The starting design is an antibody Fv that sits with loops from both chains against a Roadblock/LAMTOR2 domain-containing protein from Nitrososphaerota. However plausible they seem, all structures and binding effects here are computed, not measured.

Target: MSRQHSPLDVCNQILEMDDSIRFVGRIKDKKVVAFARNTSKTPLLDSELGNMAHYWASIKAGVEEMFDGPLGKTNWMITAKEYVKLVTLFLDDGLLIFSLEVEADHDSIIKQIQNLNLSL

Starting design: VH: QVQLVQSGAEVKKPGASVKVSCKASGYTYVNDFINWMRQAPGQGLEWMGWIDLNEGDTKYADKFQGRVTFTLDTSISTAYMELSRLRSDDTAVYYCAREVGFKSYFEYWGQGTLVTVSS VL: DVVMTQSPLSLPVTLGQPASISCRSSQSLLLGEDTYLLHWYLQKPGQSPQLLIYKGSNRASGVPDRFSGSGSGTDFTLKISRVEAEDVGVYYCMQSLHMPDTFGQGTKLEIK

Predicted structure:
């Protein structure tokens, strides 16, 4: 119990992995339960738009479930915007959402995050 | 202007069920939640769970899991809370409240519905 | 479940004087950076609860500026700079970070 990582600890751990990660959010039961951002970078979204982005990721994740039978489980999704890339990583008990600089190697970063031992 | 209007007071016997309605009017975000709380006479507030207005997904506090059901009728903008196998300690005022988006707080509350459970 | 402990539970106050209500949580309410999912509601006699303060320190629409919220981590305070007759009722803090949402026991504010 005392050795469990909190959702906020997980978000901070992920931020420390790579300077190109702009923010990290953790969603459980359709609610943001932790959020961390790289304080050296200016936020691109205000708090209301940031909340909407998390909610939209949850909706998109729900829609993907209809294809899980024939296509298998969804591992992650990415939205490439002009100024950022938004990644939704599917976990057993919710979502991990993070944004990256457009020049970041998202495949490498996603693989690193998937290799984390989040049970610690 | 958002308003939540609840159904009227109910008197029930132990073992029965009750279904409280909560009708929403005014502007509505598609991504809102209806949260349900109750307040026993002379007591504080207790959260029971929520229903997602977009997808109809529900989350129940463990204490009520198995006895409470939240539903929606989107055609009349109405949420419902049904509590089964009523006991005398279920006597309370039941409130619905609207959570706008991911705000995690309740700006708009219904007027409350008194449910009395007595033999 | 996160336990929310309010102090005092009964708060008699003279009109025009300040009032202060404490709320302590059994776990941190920090969502991230400086955002705390701690909210304050007022339930006036015979009425539904109404939102006063959200996310620690933000006044809800229509709430007079004599109400203020502060605090961080596990310790939060609601202050009324000058109590008026319309402020009578029961004040509740609520946390919404750790499911299930939980409320404090309430603080009954009375004049005199």
């Amino acid at each position: 119990m005392s050795r469990q990582h909190s959702p906020l600890d997980v978000c901070n751990q992920i931020l420390e992995m790579d300077d190109s990660i702009r923010f990290v959010g953790r969603i459980k039961d359709k609610k943001v339960v932790a959020f961390a951002r790289n304080t050296s970078k200016t936020p691109l979204l205000d708090s209301e738009l940031g909340n909407m982005a998390h909610y939209w990721a949850s909706i998109k994740a729900g829609v993907e479930e209809m294809f899980d039978g024939p296509l298998g489980k969804t591992n992650w999704m990415i939205t490439a915007k002009e100024y950022v890339k938004l990644v939704t990583l599917f976990l057993d008990d919710g979502l991990l959402i993070f944004s990256l600089e457009v020049e970041a190697d998202h495949d490498s970063i996603i693989k690193q995050i998937q290799n984390l031992n989040l049970s610690l | 202007q958002v308003q939540l209007v609840q159904s009227g007071a109910e008197v029930k016997k132990p073992g029965a069920s009750v279904k409280v309605s909560c009708k929403a009017s005014g502007y509505t975000y598609v991504n809102d939640f209806i949260n349900w709380m109750r307040q026993a006479p002379g007591q504080g507030l207790e959260w029971m769970g929520w229903i997602d207005l977009n997808e109809g997904d529900t989350k129940y506090a463990d204490k009520f899991q198995g006895r409470v059901t939240f539903t929606l009728d989107t055609s009349i903008s109405t949420a419902y809370m049904e509590l089964s196998r009523l006991r005398s300690d279920d006597t309370a005022v039941y409130y619905c409240a609207r959570e706008v988006g991911f705000k995690s707080y309740f700006e708009y509350w219904g007027q409350g519905t008194l449910v009395t459970v007595s033999s | 479940d996160v336990v929310m402990t309010q102090s005092p539970l009964s708060l008699p106050v003279t009109l025009g004087q300040p009032a202060s209500i404490s709320c302590r949580s059994s776990q941190s309410l920090l969502l991230g950076e400086d955002t705390y999912l701690l909210h304050w509601y007022l339930q006036k006699p015979g009425q539904s609860p109404q939102l006063l303060i959200y996310k620690g320190s933000n006044r809800a629409s229509g709430v007079p500026d004599r109400f203020s919220g502060s605090g961080s981590g596990t310790d939060f305070t609601l202050k009324i700079s000058r109590v008026e007759a319309e402020d009578v009722g029961v004040y509740y803090c609520m946390q919404s970070l750790h499911m299930p949402d939980t409320f404090g026991q309430g603080t009954k504010l009375e004049i005199k």

Numbering runs sequentially along each chain, following no antibody scheme. Heavy-chain Asp52, Glu55 and Asp57 in CDR-H2 all form salt bridges with target Lys30, while heavy-chain Phe33, Trp50 and Phe102 pack around it. Light-chain Leu31 in CDR-L1 lies along a target strand and makes a backbone hydrogen bond with its Phe35. This design is the current lead until a candidate outranks it.

The first candidate carries heavy-chain Asp52Ser, which, from what the model says, likely diminishes binding greatly. Serine cannot replace the aspartate's salt bridge to target Lys30. That is a plausible cause, although the variant has no reliable pose to inspect.

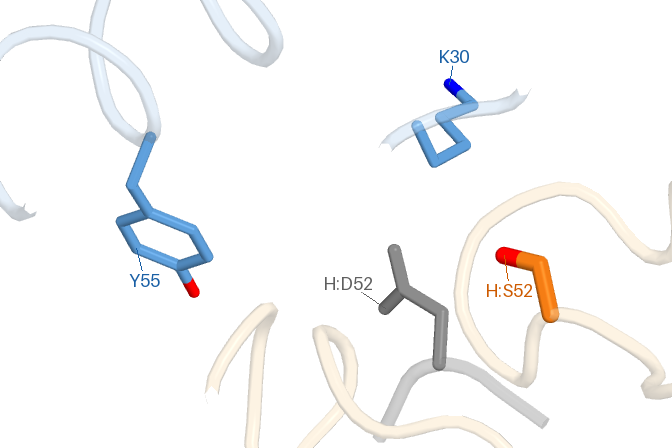
Heavy-chain Asp52Ser is shown with the old side chain in gray, the new one in orange, and target Lys30 and Tyr55 in blue. Throughout, dashed lines are the polar contacts of just the one model drawn; some don't hold up in repeat predictions, and the text doesn't count them.

In the variant with heavy-chain Asn54Leu and light-chain Gly32Val, predicted binding is weaker than in the current lead. The asparagine only grazes target Tyr55 and Ile59, and the glycine target Leu8 and Phe35. Valine may restrict a loop that needs glycine's flexibility, but the pose is uncertain and either substitution could be responsible.

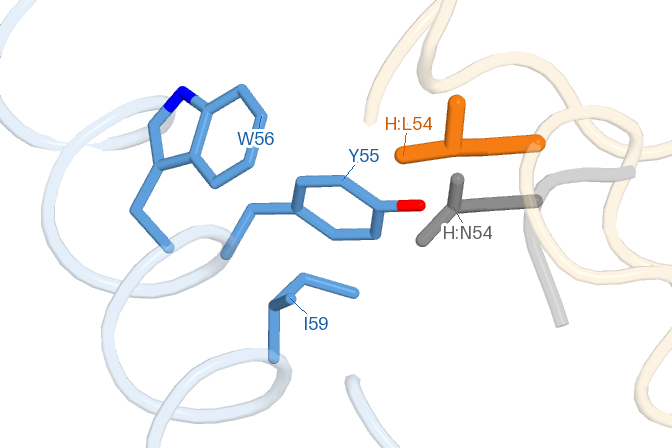
Heavy-chain Asn54Leu is shown beside target Tyr55, Trp56 and Ile59.

The model says heavy-chain Asn54Val with heavy-chain Asp57Trp severely weakens the interface. No dependable pose emerges. Tryptophan puts a bulky, neutral ring where aspartate pairs with target Lys30, which may explain the loss, though the valine could contribute.

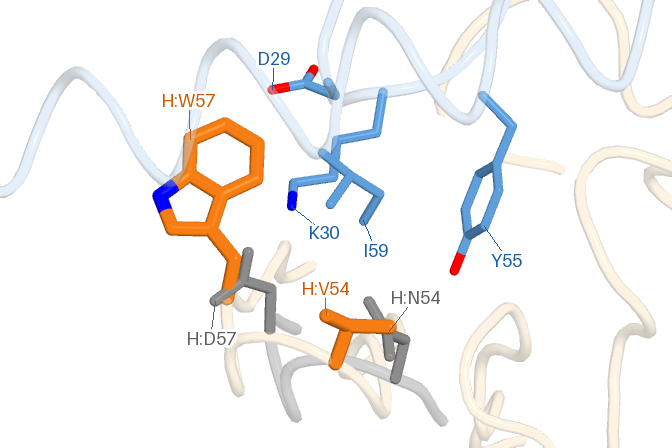
Heavy-chain Asp57Trp and Asn54Val appear with target Asp29, Lys30, Tyr55 and Ile59.

The predicted outcome of heavy-chain Asn31Asp with light-chain Leu97Tyr is a large loss of binding. The original residues rest against target Tyr55 and Val33, respectively. Added charge at one contact or added bulk at the other may be unwelcome, but the model cannot place this candidate with confidence.

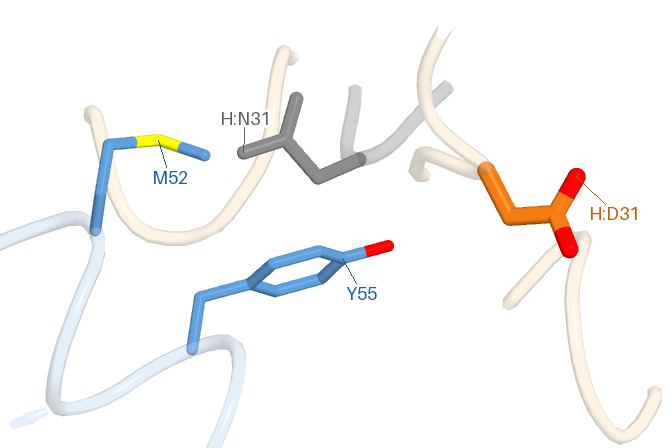
Heavy-chain Asn31Asp is shown near target Met52 and Tyr55.

Heavy-chain Asn31Met and Phe102Lys modify the binder next, and its predicted affinity holds about steady. Methionine keeps the contact with target Tyr55 and also reaches target Asn51 and Met52. Lysine gives up the phenylalanine's packing against target Lys30, Val32, His54 and Tyr55, touching target Lys31 instead. A gain may be offsetting a loss, and the starting design remains the current lead.

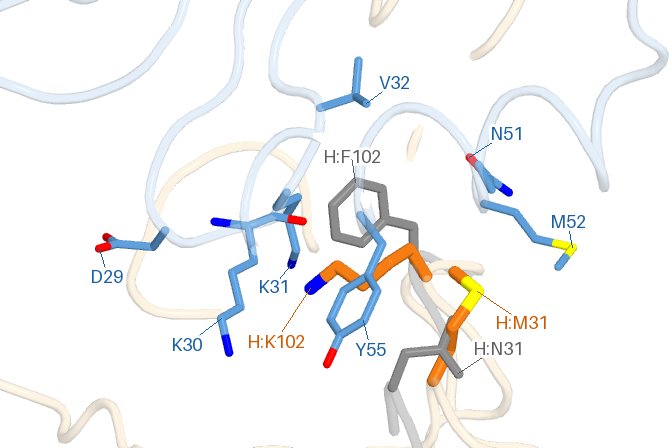
Heavy-chain Phe102Lys and Asn31Met appear with target Lys30, Lys31, Val32, Asn51, Met52 and Tyr55.

From what the model says, heavy-chain Asn54Tyr with light-chain Leu31Ile likely enhances binding. Tyrosine turns a glancing touch on target Ile59 into packing. Isoleucine keeps the backbone hydrogen bond but lies against target Val33 and Phe35 rather than Val32 through Ala34. Nearby, light-chain Glu33 and Thr35 gain packing, while heavy-chain Glu99 loses its salt bridge to target Lys31. Neither substitution can take sole credit, and both enter the current lead.

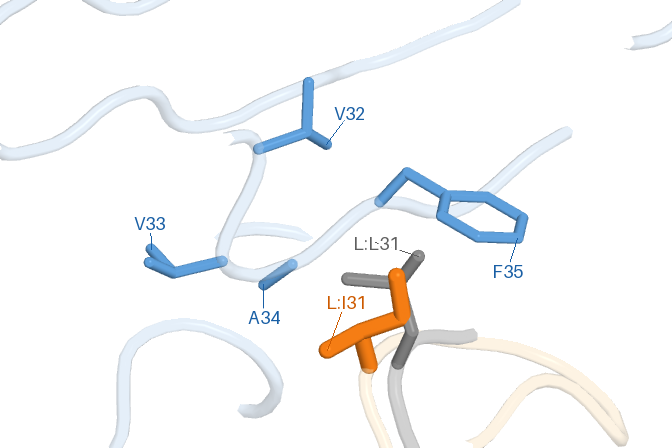
Light-chain Leu31Ile is shown along target Val32, Val33, Ala34 and Phe35.

In the heavy-chain Val30Thr variant, modelled binding is about as strong as in the current lead. Valine makes no consistent contact and threonine merely brushes target Tyr55, suggesting a peripheral position. The candidate is set aside.

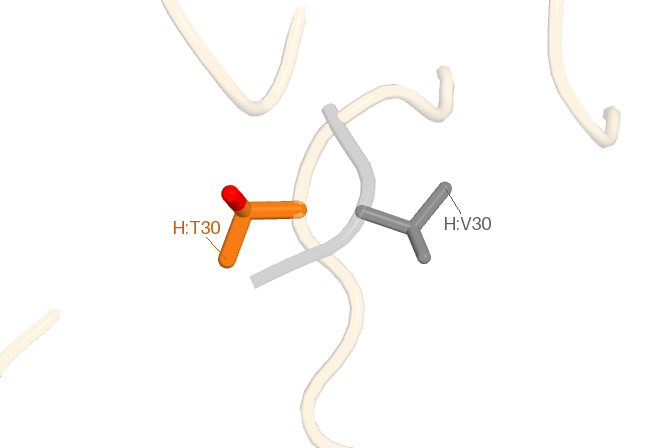
Heavy-chain Val30Thr is shown with no target residue close enough to draw.

The model says heavy-chain Tyr54Thr leaves the strength of the interface essentially intact. Threonine still packs against target Ile59 and adds a hydrogen bond to target Tyr55, so an aromatic ring seems dispensable here. The current lead keeps tyrosine.

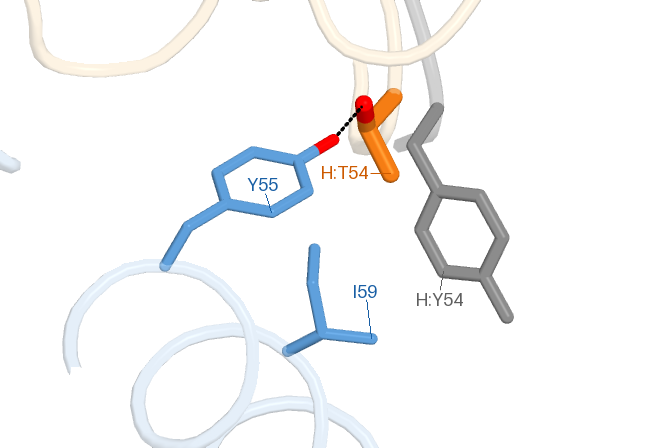
Heavy-chain Tyr54Thr appears beside target Tyr55 and Ile59.

The computed outcome of heavy-chain Glu55Met is a steep loss of binding, with no trustworthy pose. Glutamate pairs with target Lys30 and leans on target Ile59. Methionine offers similar length without the charge, which points to the salt bridge as the important contribution.

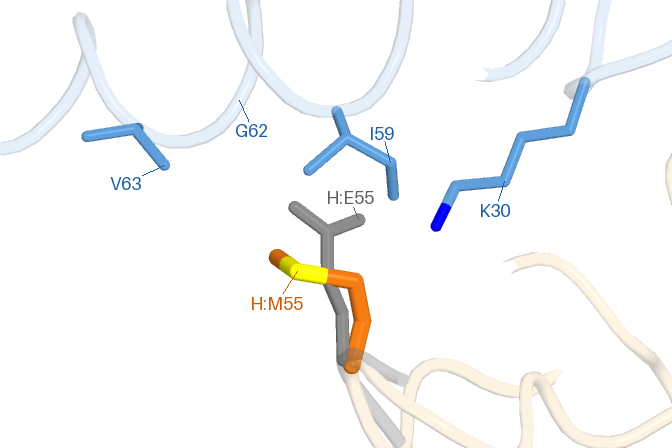
Heavy-chain Glu55Met is laid onto the current lead's pose near target Lys30 and Ile59.

With heavy-chain Asn31Trp and Trp50Asp, the binder's predicted affinity falls sharply. The asparagine packs against target Tyr55 and hydrogen-bonds to it through the backbone, while the original tryptophan flanks target Lys30. Crowding at the first site or lost aromatic packing at the second could be responsible, but there is no reliable pose to tell.

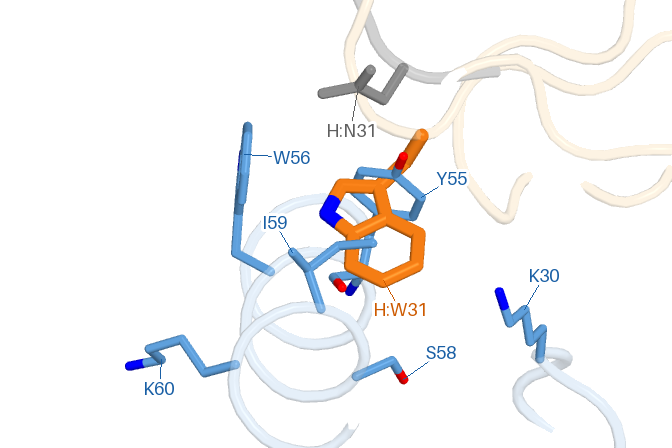
Heavy-chain Asn31Trp is laid onto the current lead's pose near target Tyr55, Trp56 and Ile59.

From what the model says, heavy-chain Gly101Ala likely enhances binding greatly. Glycine hardly reaches target Asn51, whereas alanine hydrogen-bonds to it through the backbone and packs against target Tyr55. Heavy-chain Tyr54 also gains contact with target Trp56. The added methyl group may both fill space and steady CDR-H3 against the target helix. This candidate becomes the current lead.

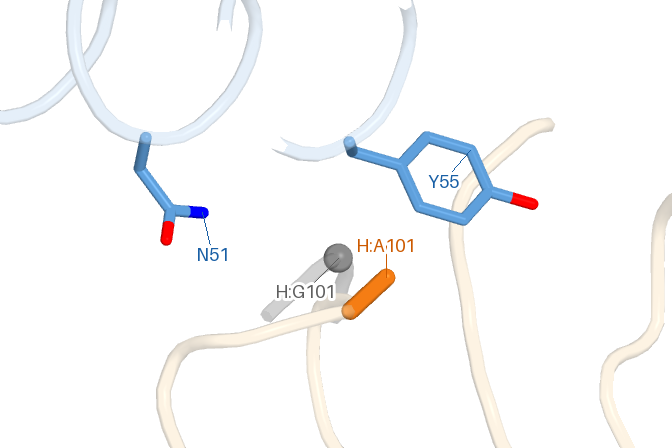
Heavy-chain Gly101Ala is shown with target Asn51 and Tyr55.

In the variant with light-chain Ile31Thr and Gly32Lys, predicted binding is far weaker than in the current lead. Isoleucine covers target Val33 and Phe35, and glycine skims target Leu8 and Phe35. Polar and charged replacements probably suit this hydrophobic patch poorly, though the uncertain pose leaves their contacts unknown.

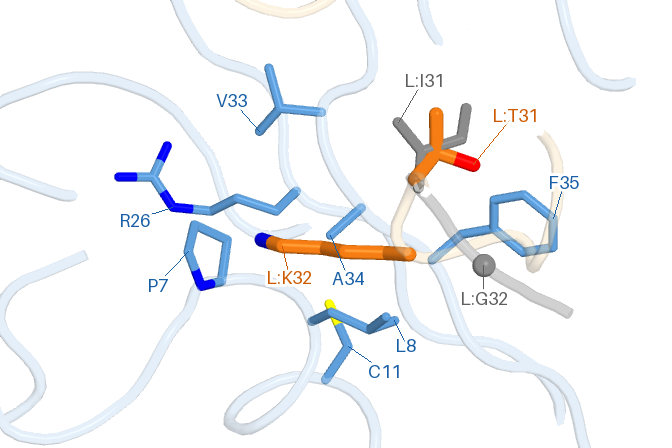
Light-chain Ile31Thr and Gly32Lys are laid onto the current lead's pose near target Leu8, Val33 and Phe35.

The model says heavy-chain Val30Thr with heavy-chain Glu55Asp strengthens the interface. Aspartate keeps the salt bridge to target Lys30 but loses the packing against target Ile59. Threonine brushes target Tyr55 as well as target Trp56, which valine already grazes. Since Val30Thr alone is neutral in an earlier background, the shorter acid may matter more, but the contacts do not clearly explain the gain. Both substitutions are carried forward.

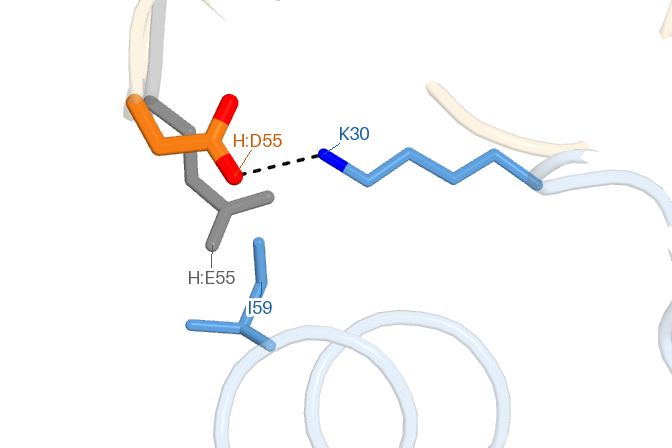
Heavy-chain Glu55Asp appears beside target Lys30 and Ile59.

The predicted outcome of heavy-chain Phe33Arg is a loss of binding. Arginine hydrogen-bonds to the backbone of target Asp29 but abandons the ring's packing against target Lys30 and Tyr55. Heavy-chain Trp50 and Asp57 also stop packing against that lysine, and heavy-chain Ala101 loses its hydrogen bond. The ring seems to support its neighbours, and it stays.

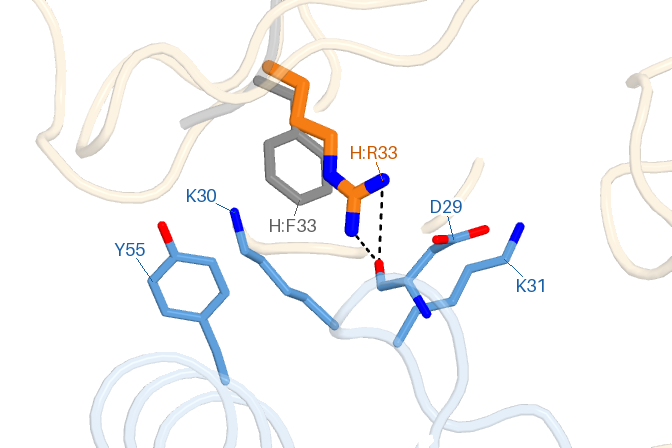
Heavy-chain Phe33Arg is shown among target Asp29, Lys30, Lys31 and Tyr55.

Heavy-chain Lys103Leu and light-chain Ile31Leu modify the binder together, and its predicted affinity rises. The heavy-chain substitution trades a salt bridge with target Glu48 for packing against target Asn51. The light-chain substitution restores the starting leucine and its contact with target Val32. Heavy-chain Phe33 and Glu99 re-engage target Lys31, although heavy-chain Trp50, Ala101 and Phe102 each lose some packing. The effects cannot be separated, and both substitutions are kept.

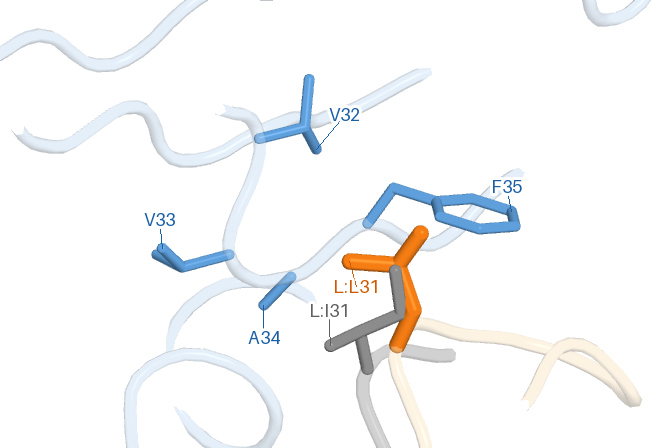
Light-chain Ile31Leu is shown along target Val32, Val33, Ala34 and Phe35.

This candidate is the best overall, with a confidently modelled interface and far better predicted binding than the start. It carries heavy-chain Val30Thr, Asn54Tyr, Glu55Asp, Gly101Ala and Lys103Leu, paired with the starting light chain.

Final design: VH: QVQLVQSGAEVKKPGASVKVSCKASGYTYTNDFINWMRQAPGQGLEWMGWIDLYDGDTKYADKFQGRVTFTLDTSISTAYMELSRLRSDDTAVYYCAREVAFLSYFEYWGQGTLVTVSS VL: DVVMTQSPLSLPVTLGQPASISCRSSQSLLLGEDTYLLHWYLQKPGQSPQLLIYKGSNRASGVPDRFSGSGSGTDFTLKISRVEAEDVGVYYCMQSLHMPDTFGQGTKLEIK

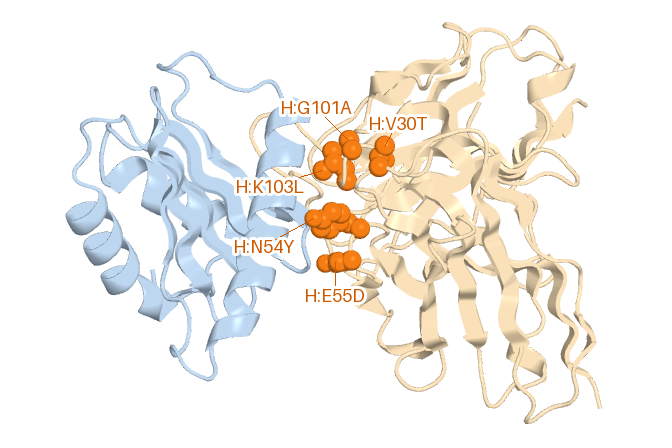
The final complex shows the target in pale blue and the binder in pale orange, with side chains that differ from the start as orange spheres.

For this target, the predictions favor a cluster of acids around its Lys30, supplied by aspartates at heavy-chain positions 52, 55 and 57, with the ring of heavy-chain Phe33 alongside. Further salt bridges join heavy-chain Lys59 to target Asp29, heavy-chain Glu99 to target Lys31, and light-chain Glu33 to target Arg37, although no candidate tests these directly.

Along the target's helical surface from Asn51 to Ile59, they favor alanine over glycine at heavy-chain position 101, accompanied in the best design by packing from heavy-chain Phe102 and Leu103. Either tyrosine or threonine serves at heavy-chain position 54. The target strand from Val32 to Phe35 appears to want leucine or isoleucine at light-chain position 31, anchored by a backbone hydrogen bond.

The predictions argue against neutralizing the acid cluster or replacing heavy-chain Phe33 with arginine. Less firmly, since the evidence comes from paired substitutions, they also discourage enlarging light-chain Gly32 or Leu97, making light-chain position 31 polar, and exchanging heavy-chain Trp50 for an acid.